The target was a DNA-binding transcriptional regulator of the ArsR family from Paenochrobactrum, possibly a single domain of the protein.

Target sequence: MTENDIFKALADPTRRAVFEKLATGHMNASSLREGMGISQPAMSQHLAVLRGAGLIREEKAGRYVNYEVNPDGLAFIAQWLNQYRAYWPKRIDDLKLLLKDMDQ

Starting antibody Fv: VH: QVQLQQPGAELVKPGASVKLSCKASGYDFIRHDMHWVKQRPGRGLEWIGRILPILDGVAYNEKFKSKATLQVDKPSSTAYMQLSSLTSEDSAVYYCARPEEGSAIRLAYWGQGTTLTVSS VL: QAVVTQESALTTSPGETVTLTCRSSTGAVADRYAANWVQEKPDHLFTGLIGGTTKRTPGVPARFSGSLIGDKAALTITGGQTEDEAIYFCALWHDNDSVFGGGTKLTVL

A model of the two together, with the target as the first chain:
């Protein structure tokens, strides 16, 4: 998976909503569709894009399929953001100094 | 070499709270769900809930939503379950369990359990 | 909430094949659930055997297999051994919900 794949997968508001719903718990596709107003083929396409990006995975058992967030995809996002932490501490320190001066 | 280490026993009084621990080793703690299961003699096993440490994401069995609170301490690779307003119905063995690779639900690795006794 | 039913007890002999079953009150396992099987040995020693209804957990002996038989999930022990004397629980998962059966005590004589 790459950051480009993840950004493409999460660019669609519906796919973000699907991902966020799965972040609250595992679900089959029928349960995911509840309240979303999308067809089964459209949901299947969204799930395929999210799975291809490494953001979700599926658990198959016979005809039953359960979807869940993929912790590896989440760890990749966290690592990607963390590479910028050296960049952020200086800005946070600068802001702290500014706020301190304002309280005087 | 996944290992889940739990204290053997806890003795507590009715009305109190207790925080049961599960220390994990041998794997990347934040990337795997941790589940909690209750066992009473003659009552079988009951699934309590799970926590995914990377999100602090929790899901509970509705029966336990007002009884149990799941937490983690990521630096120590330790999962916690707090049980509140204890009664004799809470006397049981409590297990932590981790799914196998690539699953959130196939509970392959189990702690040895903590025996909780709620007694006056 | 589903009721998950297992045989309460079964007896087998070393070398024999035995099949444990797991049924839901709410319908066929194949359509609605992922079945997981766990073994409890003395002193609260739990290990996972089968997940996703048919998939053996790595390290579990090949004599253990999971299947679907009619509306039920099944755990088959082919050529059972004395150390297989244990209590076997199935858990049926649907979405974020899991219901355990009452467990089957397997005696190996």
């Amino acid at each position: 998976m790459t950051e480009n794949d993840i950004f493409k997968a999460l660019a669609d508001p519906t796919r973000r909503a699907v991902f966020e719903k799965l972040a609250t718990g595992h679900m089959n596709a029928s349960s995911l569709r509840e309240g979303m107003g999308i067809s089964q083929p459209a949901m299947s396409q969204h799930l395929a894009v999210l799975r291809g990006a490494g953001l979700i995975r599926e658990e198959k058992a016979g005809r039953y399929v359960n979807y869940e967030v993929n912790p590896d995809g989440l760890a990749f996002i966290a690592q990607w953001l963390n590479q910028y932490r050296a960049y952020w501490p200086k800005r946070i320190d600068d802001l702290k100094l500014l706020l301190k001066d304002m309280d005087q | 070499q996944v290992q889940l280490q739990q204290p053997g026993a806890e003795l507590v009084k009715p009305g109190a709270s207790v925080k049961l621990s599960c220390k994990a080793s041998g794997y990347d703690f934040i990337r795997h769900d941790m589940h909690w299961v209750k066992q009473r003699p003659g009552r079988g096993l009951e699934w309590i809930g799970r926590i995914l440490p990377i999100l602090d994401g929790v899901a509970y069995n509705e029966k336990f939503k007002s009884k149990a609170t799941l937490q983690v301490d990521k630096p120590s690779s330790t999962a916690y379950m707090q049980l509140s307003s204890l009664t004799s119905e809470d006397s049981a063995v409590y297990y932590c369990a981790r799914p196998e690779e690539g699953s959130a639900i196939r509970l392959a690795y189990w702690g040895q359990g903590t025996t909780l006794t709620v007694s006056s | 909430q589903a009721v998950v039913t297992q045989e309460s007890a079964l007896t087998t002999s070393p070398g024999e094949t035995v099949t444990l079953t797991c049924r839901s009150s709410t319908g066929a396992v194949a359509d609605r659930y992922a079945a997981n099987w766990v073994q409890e040995k003395p002193d609260h020693l739990f290990t996972g055997l089968i997940g996703g209804t048919t998939k053996r957990t790595p390290g579990v002996p090949a004599r253990f297999s999971g299947s679907l038989i009619g509306d039920k999930a099944a755990l088959t022990i082919t050529g059972g051994q004395t150390e297989d004397e244990a209590i076997y629980f199935c858990a049926l998962w649907h979405d974020n919900d899991s219901v355990f059966g009452g467990g089957t005590k397997l005696t190996v004589l």

The site comprised strand residues between Arg57 and Val69, loops carrying His26 and Arg63, and helical surfaces at Thr24 and from Pro71 to Ala75. All structures and binding outcomes were computed predictions, with no experimental support. Numbering is sequential along each chain, and residues without a VH or VL label belong to the target. Each candidate was made from the parent, the best design up to that point.

Candidate 1 combined VH R31K, R50K and L52I with VL D31F, and its computed binding was far weaker than the parent's. No reliable pose emerged. In the parent, VH Arg31 formed a salt bridge with Asp72, VH Leu52 packed against Pro71, and VL Asp31 paired with Arg63. Phenylalanine could not supply that last charge pair, but the conservative mutations may also have contributed.

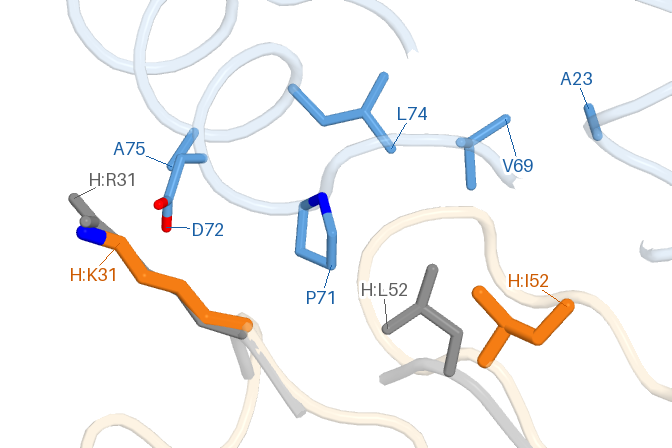
VH R31K and L52I are overlaid on the parent's pose near Pro71, Asp72 and Ala75, with old side chains gray, new ones orange and target residues blue. Each close-up shows one of several predicted models, with close polar atoms joined by dashes; a bond that most other predictions lack is treated as absent in the text.

With VH V58Y and S103Q and VL G52S included, candidate 2 was expected to underperform the parent by a wide margin. Its placement was uncertain. VH Ser103 had hydrogen-bonded to Glu59 and, through its backbone, to Arg57, while VH Val58 and VL Gly52 had grazed the target. All three replacements were larger, so crowding was a possible cause.

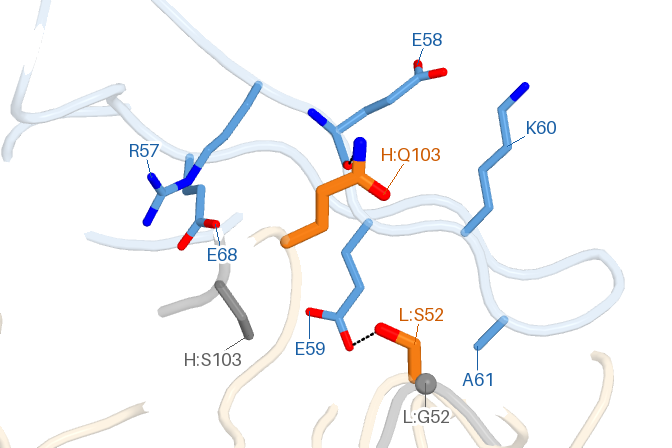
VH S103Q and VL G52S are shown with Arg57, Glu59, Lys60 and Ala61.

For predicted binding, VH R31I, G102Q and A104N with VL N96W, in candidate 3, were strongly detrimental. The complex could not be modelled with confidence. Isoleucine removed the charge facing Asp72, and tryptophan replaced VL Asn96, which had hydrogen-bonded to His26. The other mutations enlarged small CDR-H3 residues beside Glu68.

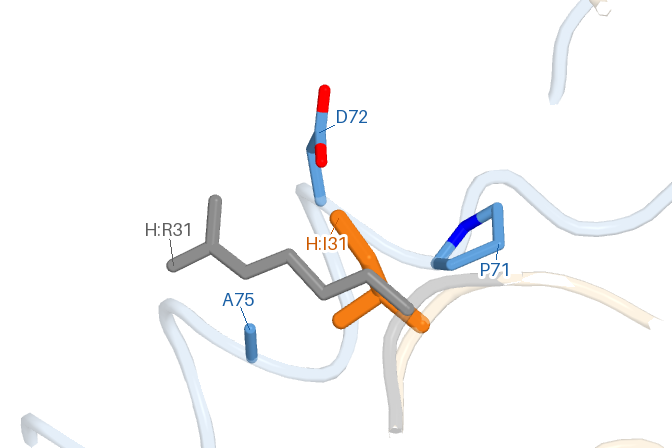
VH R31I is overlaid on the parent's pose near Pro71, Asp72 and Ala75.

Candidate 4 carried VH E101Y and VL R32E, Y33H and A34I, and its predicted affinity showed a steep decline from the parent. It had no dependable pose. VH Glu101 had made no stable contact, whereas all three VL residues lay against or near Tyr64. Reversing a charge and adding a branched side chain may have disturbed CDR-L1 there.

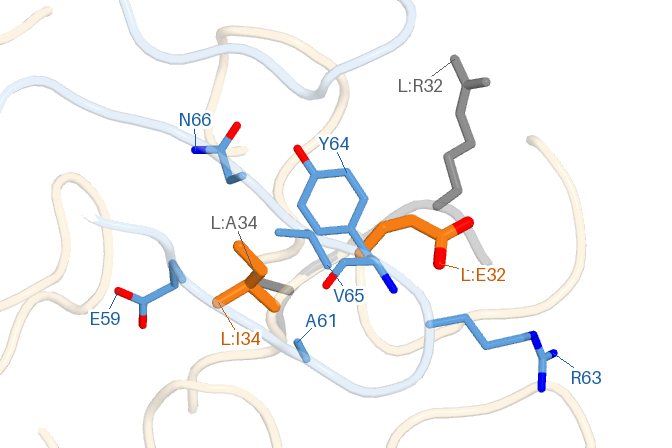
VL R32E and A34I are overlaid on the parent's pose near Glu59, Arg63 and Tyr64.

Candidate 5 introduced VH L55I, E101Y and A104S with VL A34M, a set that improved modelled binding and became the parent. VH Tyr101 donated a hydrogen bond to Asp72, a partner that glutamate would tend to repel. VH Ser104 kept the backbone bond to Glu68 and added one from its hydroxyl, and VH Ile55 still packed on Leu74. The flexible VL Met34 reached beyond Tyr64 to Glu59, Ala61 and Asn66. Glu59 gained a salt bridge with VL Lys55 but lost contacts with VH Ser103 and Ile105. No single mutation could be credited, although the presence of VH E101Y here suggested that candidate 4 had suffered from its VL mutations.

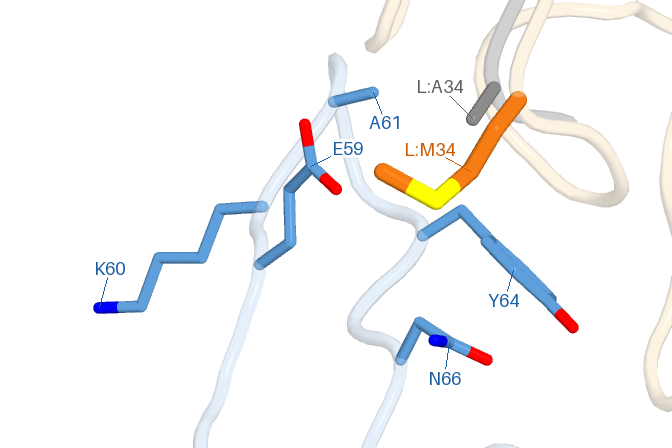
VL A34M is shown with Glu59, Ala61, Tyr64 and Asn66.

When VH L52W and I55M were introduced in candidate 6, predicted binding fell sharply. No convincing pose remained. The original side chains had packed against Pro71 and Leu74. Both replacements were hydrophobic too, which suggested that shape mattered on this helical patch.

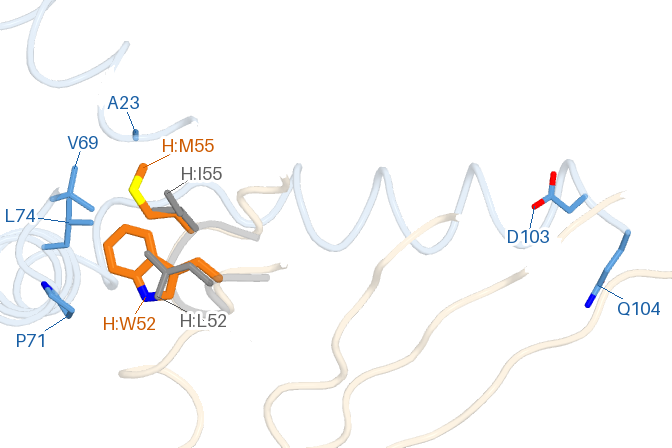
VH L52W and I55M are shown with Val69, Pro71 and Leu74.

Candidate 7, with VH G57V and I105V and VL T57S, had stronger computed binding than the parent and replaced it. VH Val57 packed against Thr24, where glycine had made no lasting contact, and this was a plausible source of the gain. VH Val105 preserved the packing on His26, while VL position 57 stayed out of contact. VL Asn96 gained a bond between its backbone and that of His26, and the VL Lys55 salt bridge to Glu59 was lost.

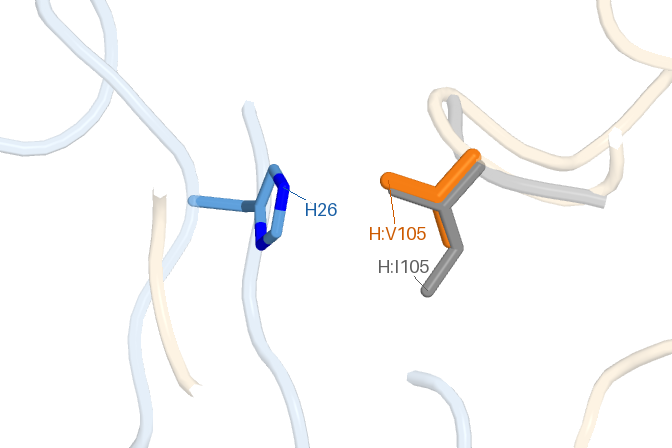
VH I105V is shown with His26.

With VH D33N and E100P present, candidate 8 was expected to bind less well than the parent. Neither position held a stable target contact before or after. However, VH Gly102 lost its backbone bond to Arg57 and VH Arg106 its packing on Glu59. VH Ser103 regained its bond to Glu59, and VL Asn96 exchanged one bond to His26 for another. Proline restricts the backbone and may have shifted CDR-H3.

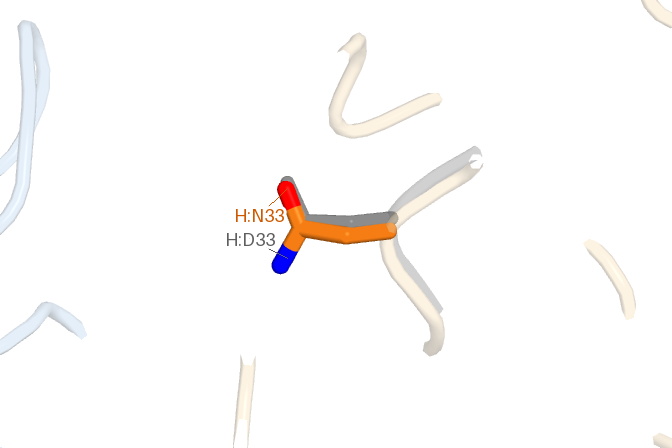
VH D33N is shown, with no target residue close enough to be drawn.

In terms of predicted binding, the reversions VH V57G and Y101E in candidate 9 were detrimental. They removed the packing on Thr24 along with the hydrogen bond and packing at Asp72. At least one of the two earlier mutations therefore appeared useful, though their effects were not separated.

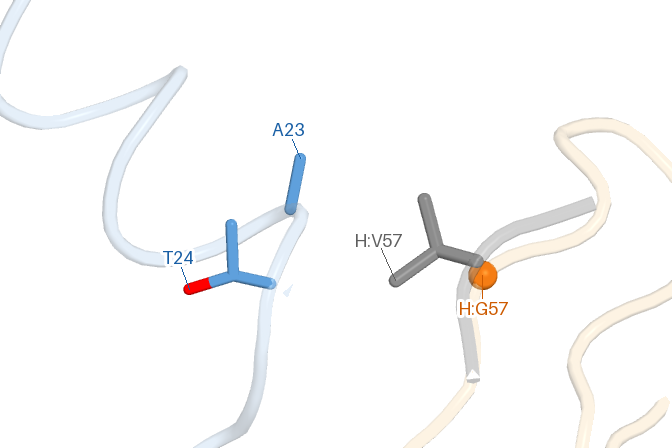
VH V57G is shown with Ala23 and Thr24.

For candidate 10, carrying VH R106K and VL W93F and D95N, predicted affinity declined from the parent. VH Lys106 kept the positive charge but not the salt bridge or packing with Glu59, perhaps because it lacked arginine's reach and broad guanidinium group. VL Asn95 still packed on Met27 but lost the aspartate's hydrogen bonds to His26, Asn28, Ser31 and Tyr64. New packing of VL Phe93 on His26 evidently did not compensate.

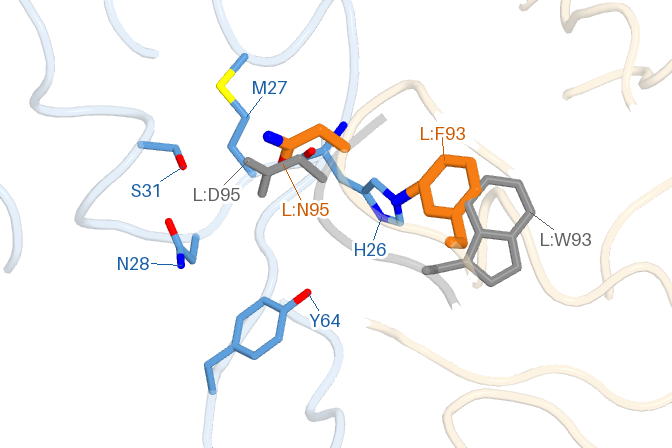
VL D95N and W93F are shown with His26, Met27, Asn28, Ser31 and Tyr64.

Candidate 11 introduced VH L52I, I54R, A59H and V105Y, a set that severely impaired modelled binding. New contacts did form: VH Ile52 packed on Thr24, VH His59 bonded to the Thr24 backbone, and VH Tyr105 bonded to Glu59. But VH Arg54 lost the isoleucine's packing on Leu74 and Ala75, and VH Arg31 and Ile55 also lost their hold on that patch. The VH Ser103 backbone bond to Arg57 disappeared as well. A charged side chain facing a nonpolar surface was a likely liability.

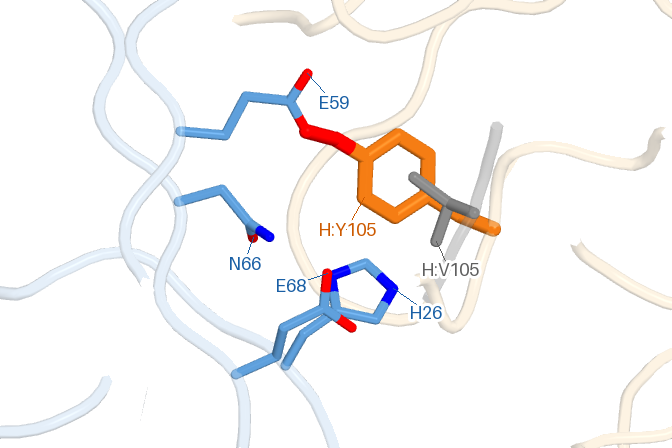
VH V105Y is shown with His26, Glu59, Asn66 and Glu68.

When VH I55M and VL A30F, G52T and D95F were introduced in candidate 12, predicted binding dropped steeply. The pose was unresolved. Phenylalanine could not reproduce the side-chain hydrogen bonds of VL Asp95. Added bulk at VL Ala30, whose backbone had bonded to Arg63 and Tyr64, or at VL Gly52 may have compounded that loss.

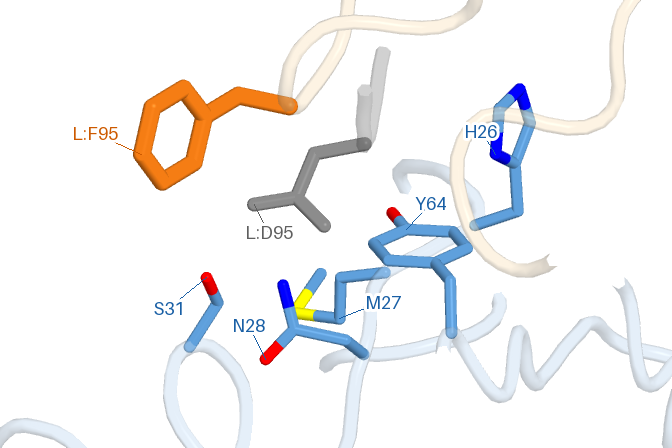
VL D95F is overlaid on the parent's pose near His26, Asn28, Ser31 and Tyr64.

Candidate 13 combined VH R31Y and S104G with VL D31N and G51I, and its computed binding was much weaker than the parent's. No trustworthy pose was obtained. The mutations removed the charges paired with Asp72 and Arg63 and the hydroxyl bonded to Glu68, while enlarging a framework glycine near Glu59. Any of these could have been responsible.

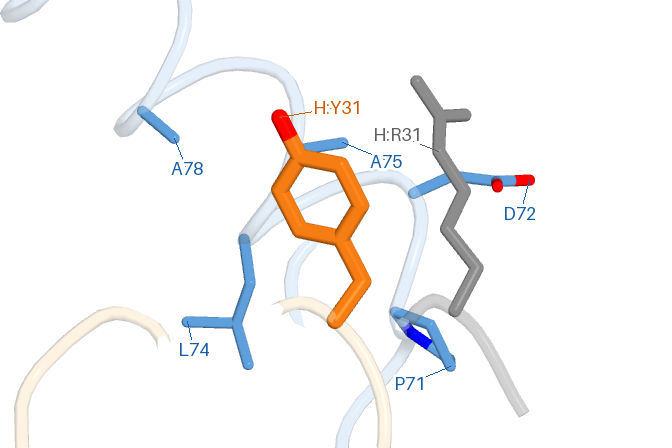
VH R31Y is shown with Pro71, Asp72, Leu74 and Ala75.

With VH D33N and VL S98L included, candidate 14 was expected to outbind the parent, and it took its place. Neither position contacted the target steadily, so the contacts gave no direct explanation. Elsewhere, VH Arg50 bonded to His26, VH Ser103 bonded to Glu59, and VL Asp31 packed on Ala61. VH Val57 lost its packing on Thr24, and VL Ala30 its backbone bonds to Arg63 and Tyr64. Because candidate 8 shared VH D33N, its decline more probably reflected VH E100P.

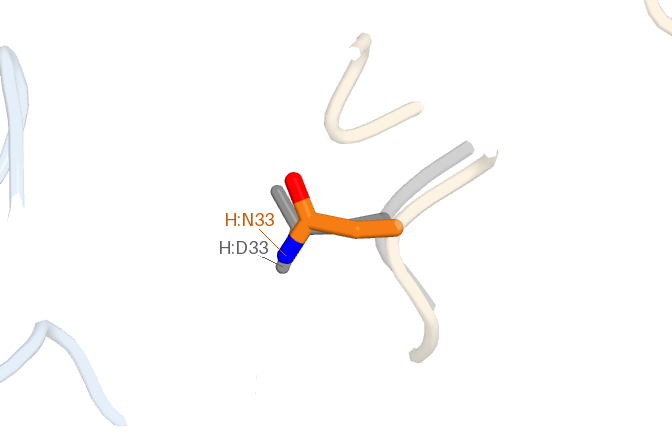
VH D33N is shown without target residues, none being near enough to draw.

As far as predicted binding went, VH I54K and VL G52R in candidate 15 were highly detrimental. The binder could not be placed reliably. As in candidate 11, a positive charge replaced the isoleucine packed on Leu74 and Ala75. VL Gly52 lay near Glu59 and Ala61, where there may have been too little room for arginine despite the favorable charge.

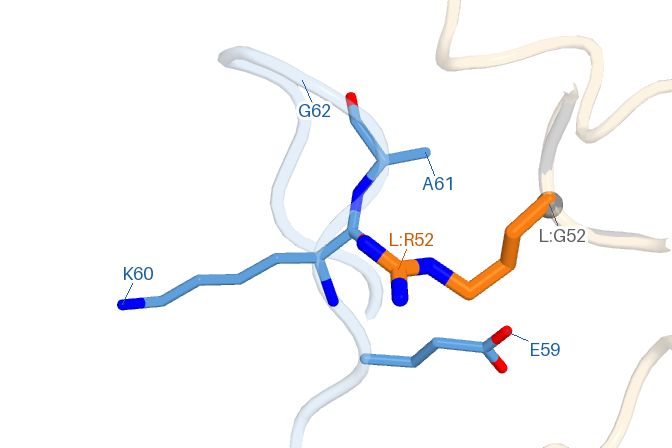
VL G52R is overlaid on the parent's pose near Glu59, Lys60 and Ala61.

For candidate 16, with VH G102S and VL M34H and D95N, predicted affinity fell far below the parent's. Its pose was again uncertain. VH Gly102 and VL Asp95 had made backbone bonds to Arg57 and His26, which may have depended on local loop shape. Histidine was also a more rigid, polar substitute for the methionine packed on Tyr64 and Asn66.

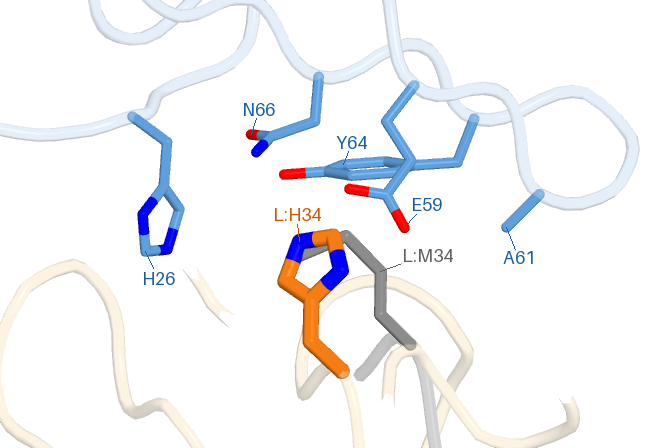
VL M34H is shown with Glu59, Tyr64 and Asn66.

Candidate 14 was the best design overall, with a confidently modelled interface and far stronger predicted binding than the starting Fv. It carried VH D33N, L55I, G57V, E101Y, A104S and I105V, and VL A34M, T57S and S98L.

Final sequence: VH: QVQLQQPGAELVKPGASVKLSCKASGYDFIRHNMHWVKQRPGRGLEWIGRILPIIDVVAYNEKFKSKATLQVDKPSSTAYMQLSSLTSEDSAVYYCARPEYGSSVRLAYWGQGTTLTVSS VL: QAVVTQESALTTSPGETVTLTCRSSTGAVADRYMANWVQEKPDHLFTGLIGGTTKRSPGVPARFSGSLIGDKAALTITGGQTEDEAIYFCALWHDNDLVFGGGTKLTVL

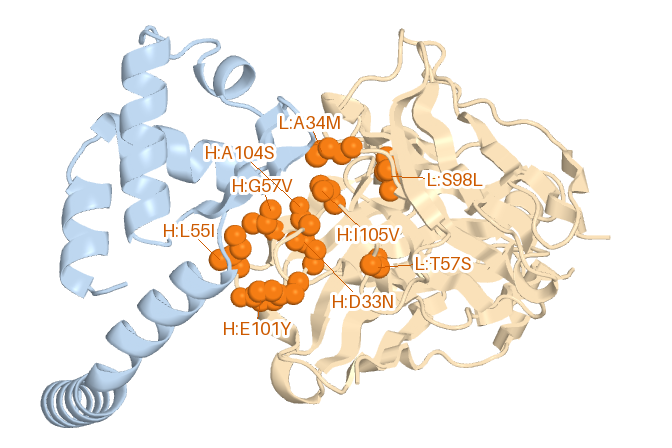
The final complex is shown with the target in pale blue, the binder in pale orange and side chains that differ from the start as orange spheres.

Mutations were always tested in groups, so preferences at individual positions remained inferences. On the helical patch of Pro71, Leu74 and Ala75, the predictions favored leucine or isoleucine at VH positions 52, 54 and 55. The target's acidic residues were best met by positive charges and hydroxyls: VH Arg31 and Tyr101 at Asp72, VH Ser104 at Glu68, and VH Arg106, VH Ser103 and VL Lys55 at Glu59. Tyr64 and Asn66 suited the flexible, nonpolar VL Met34. His26 was held by packing from VH Val105 and VL Trp93 and by hydrogen bonds from VH Arg50, VL Asn96 and the VL Asp95 backbone. The predictions argued against a positive charge at VH position 54, proline at VH position 100, replacement of VH Arg31, VH Arg106 or VL Asp95, and any enlargement of VH Gly102 or VL Gly52.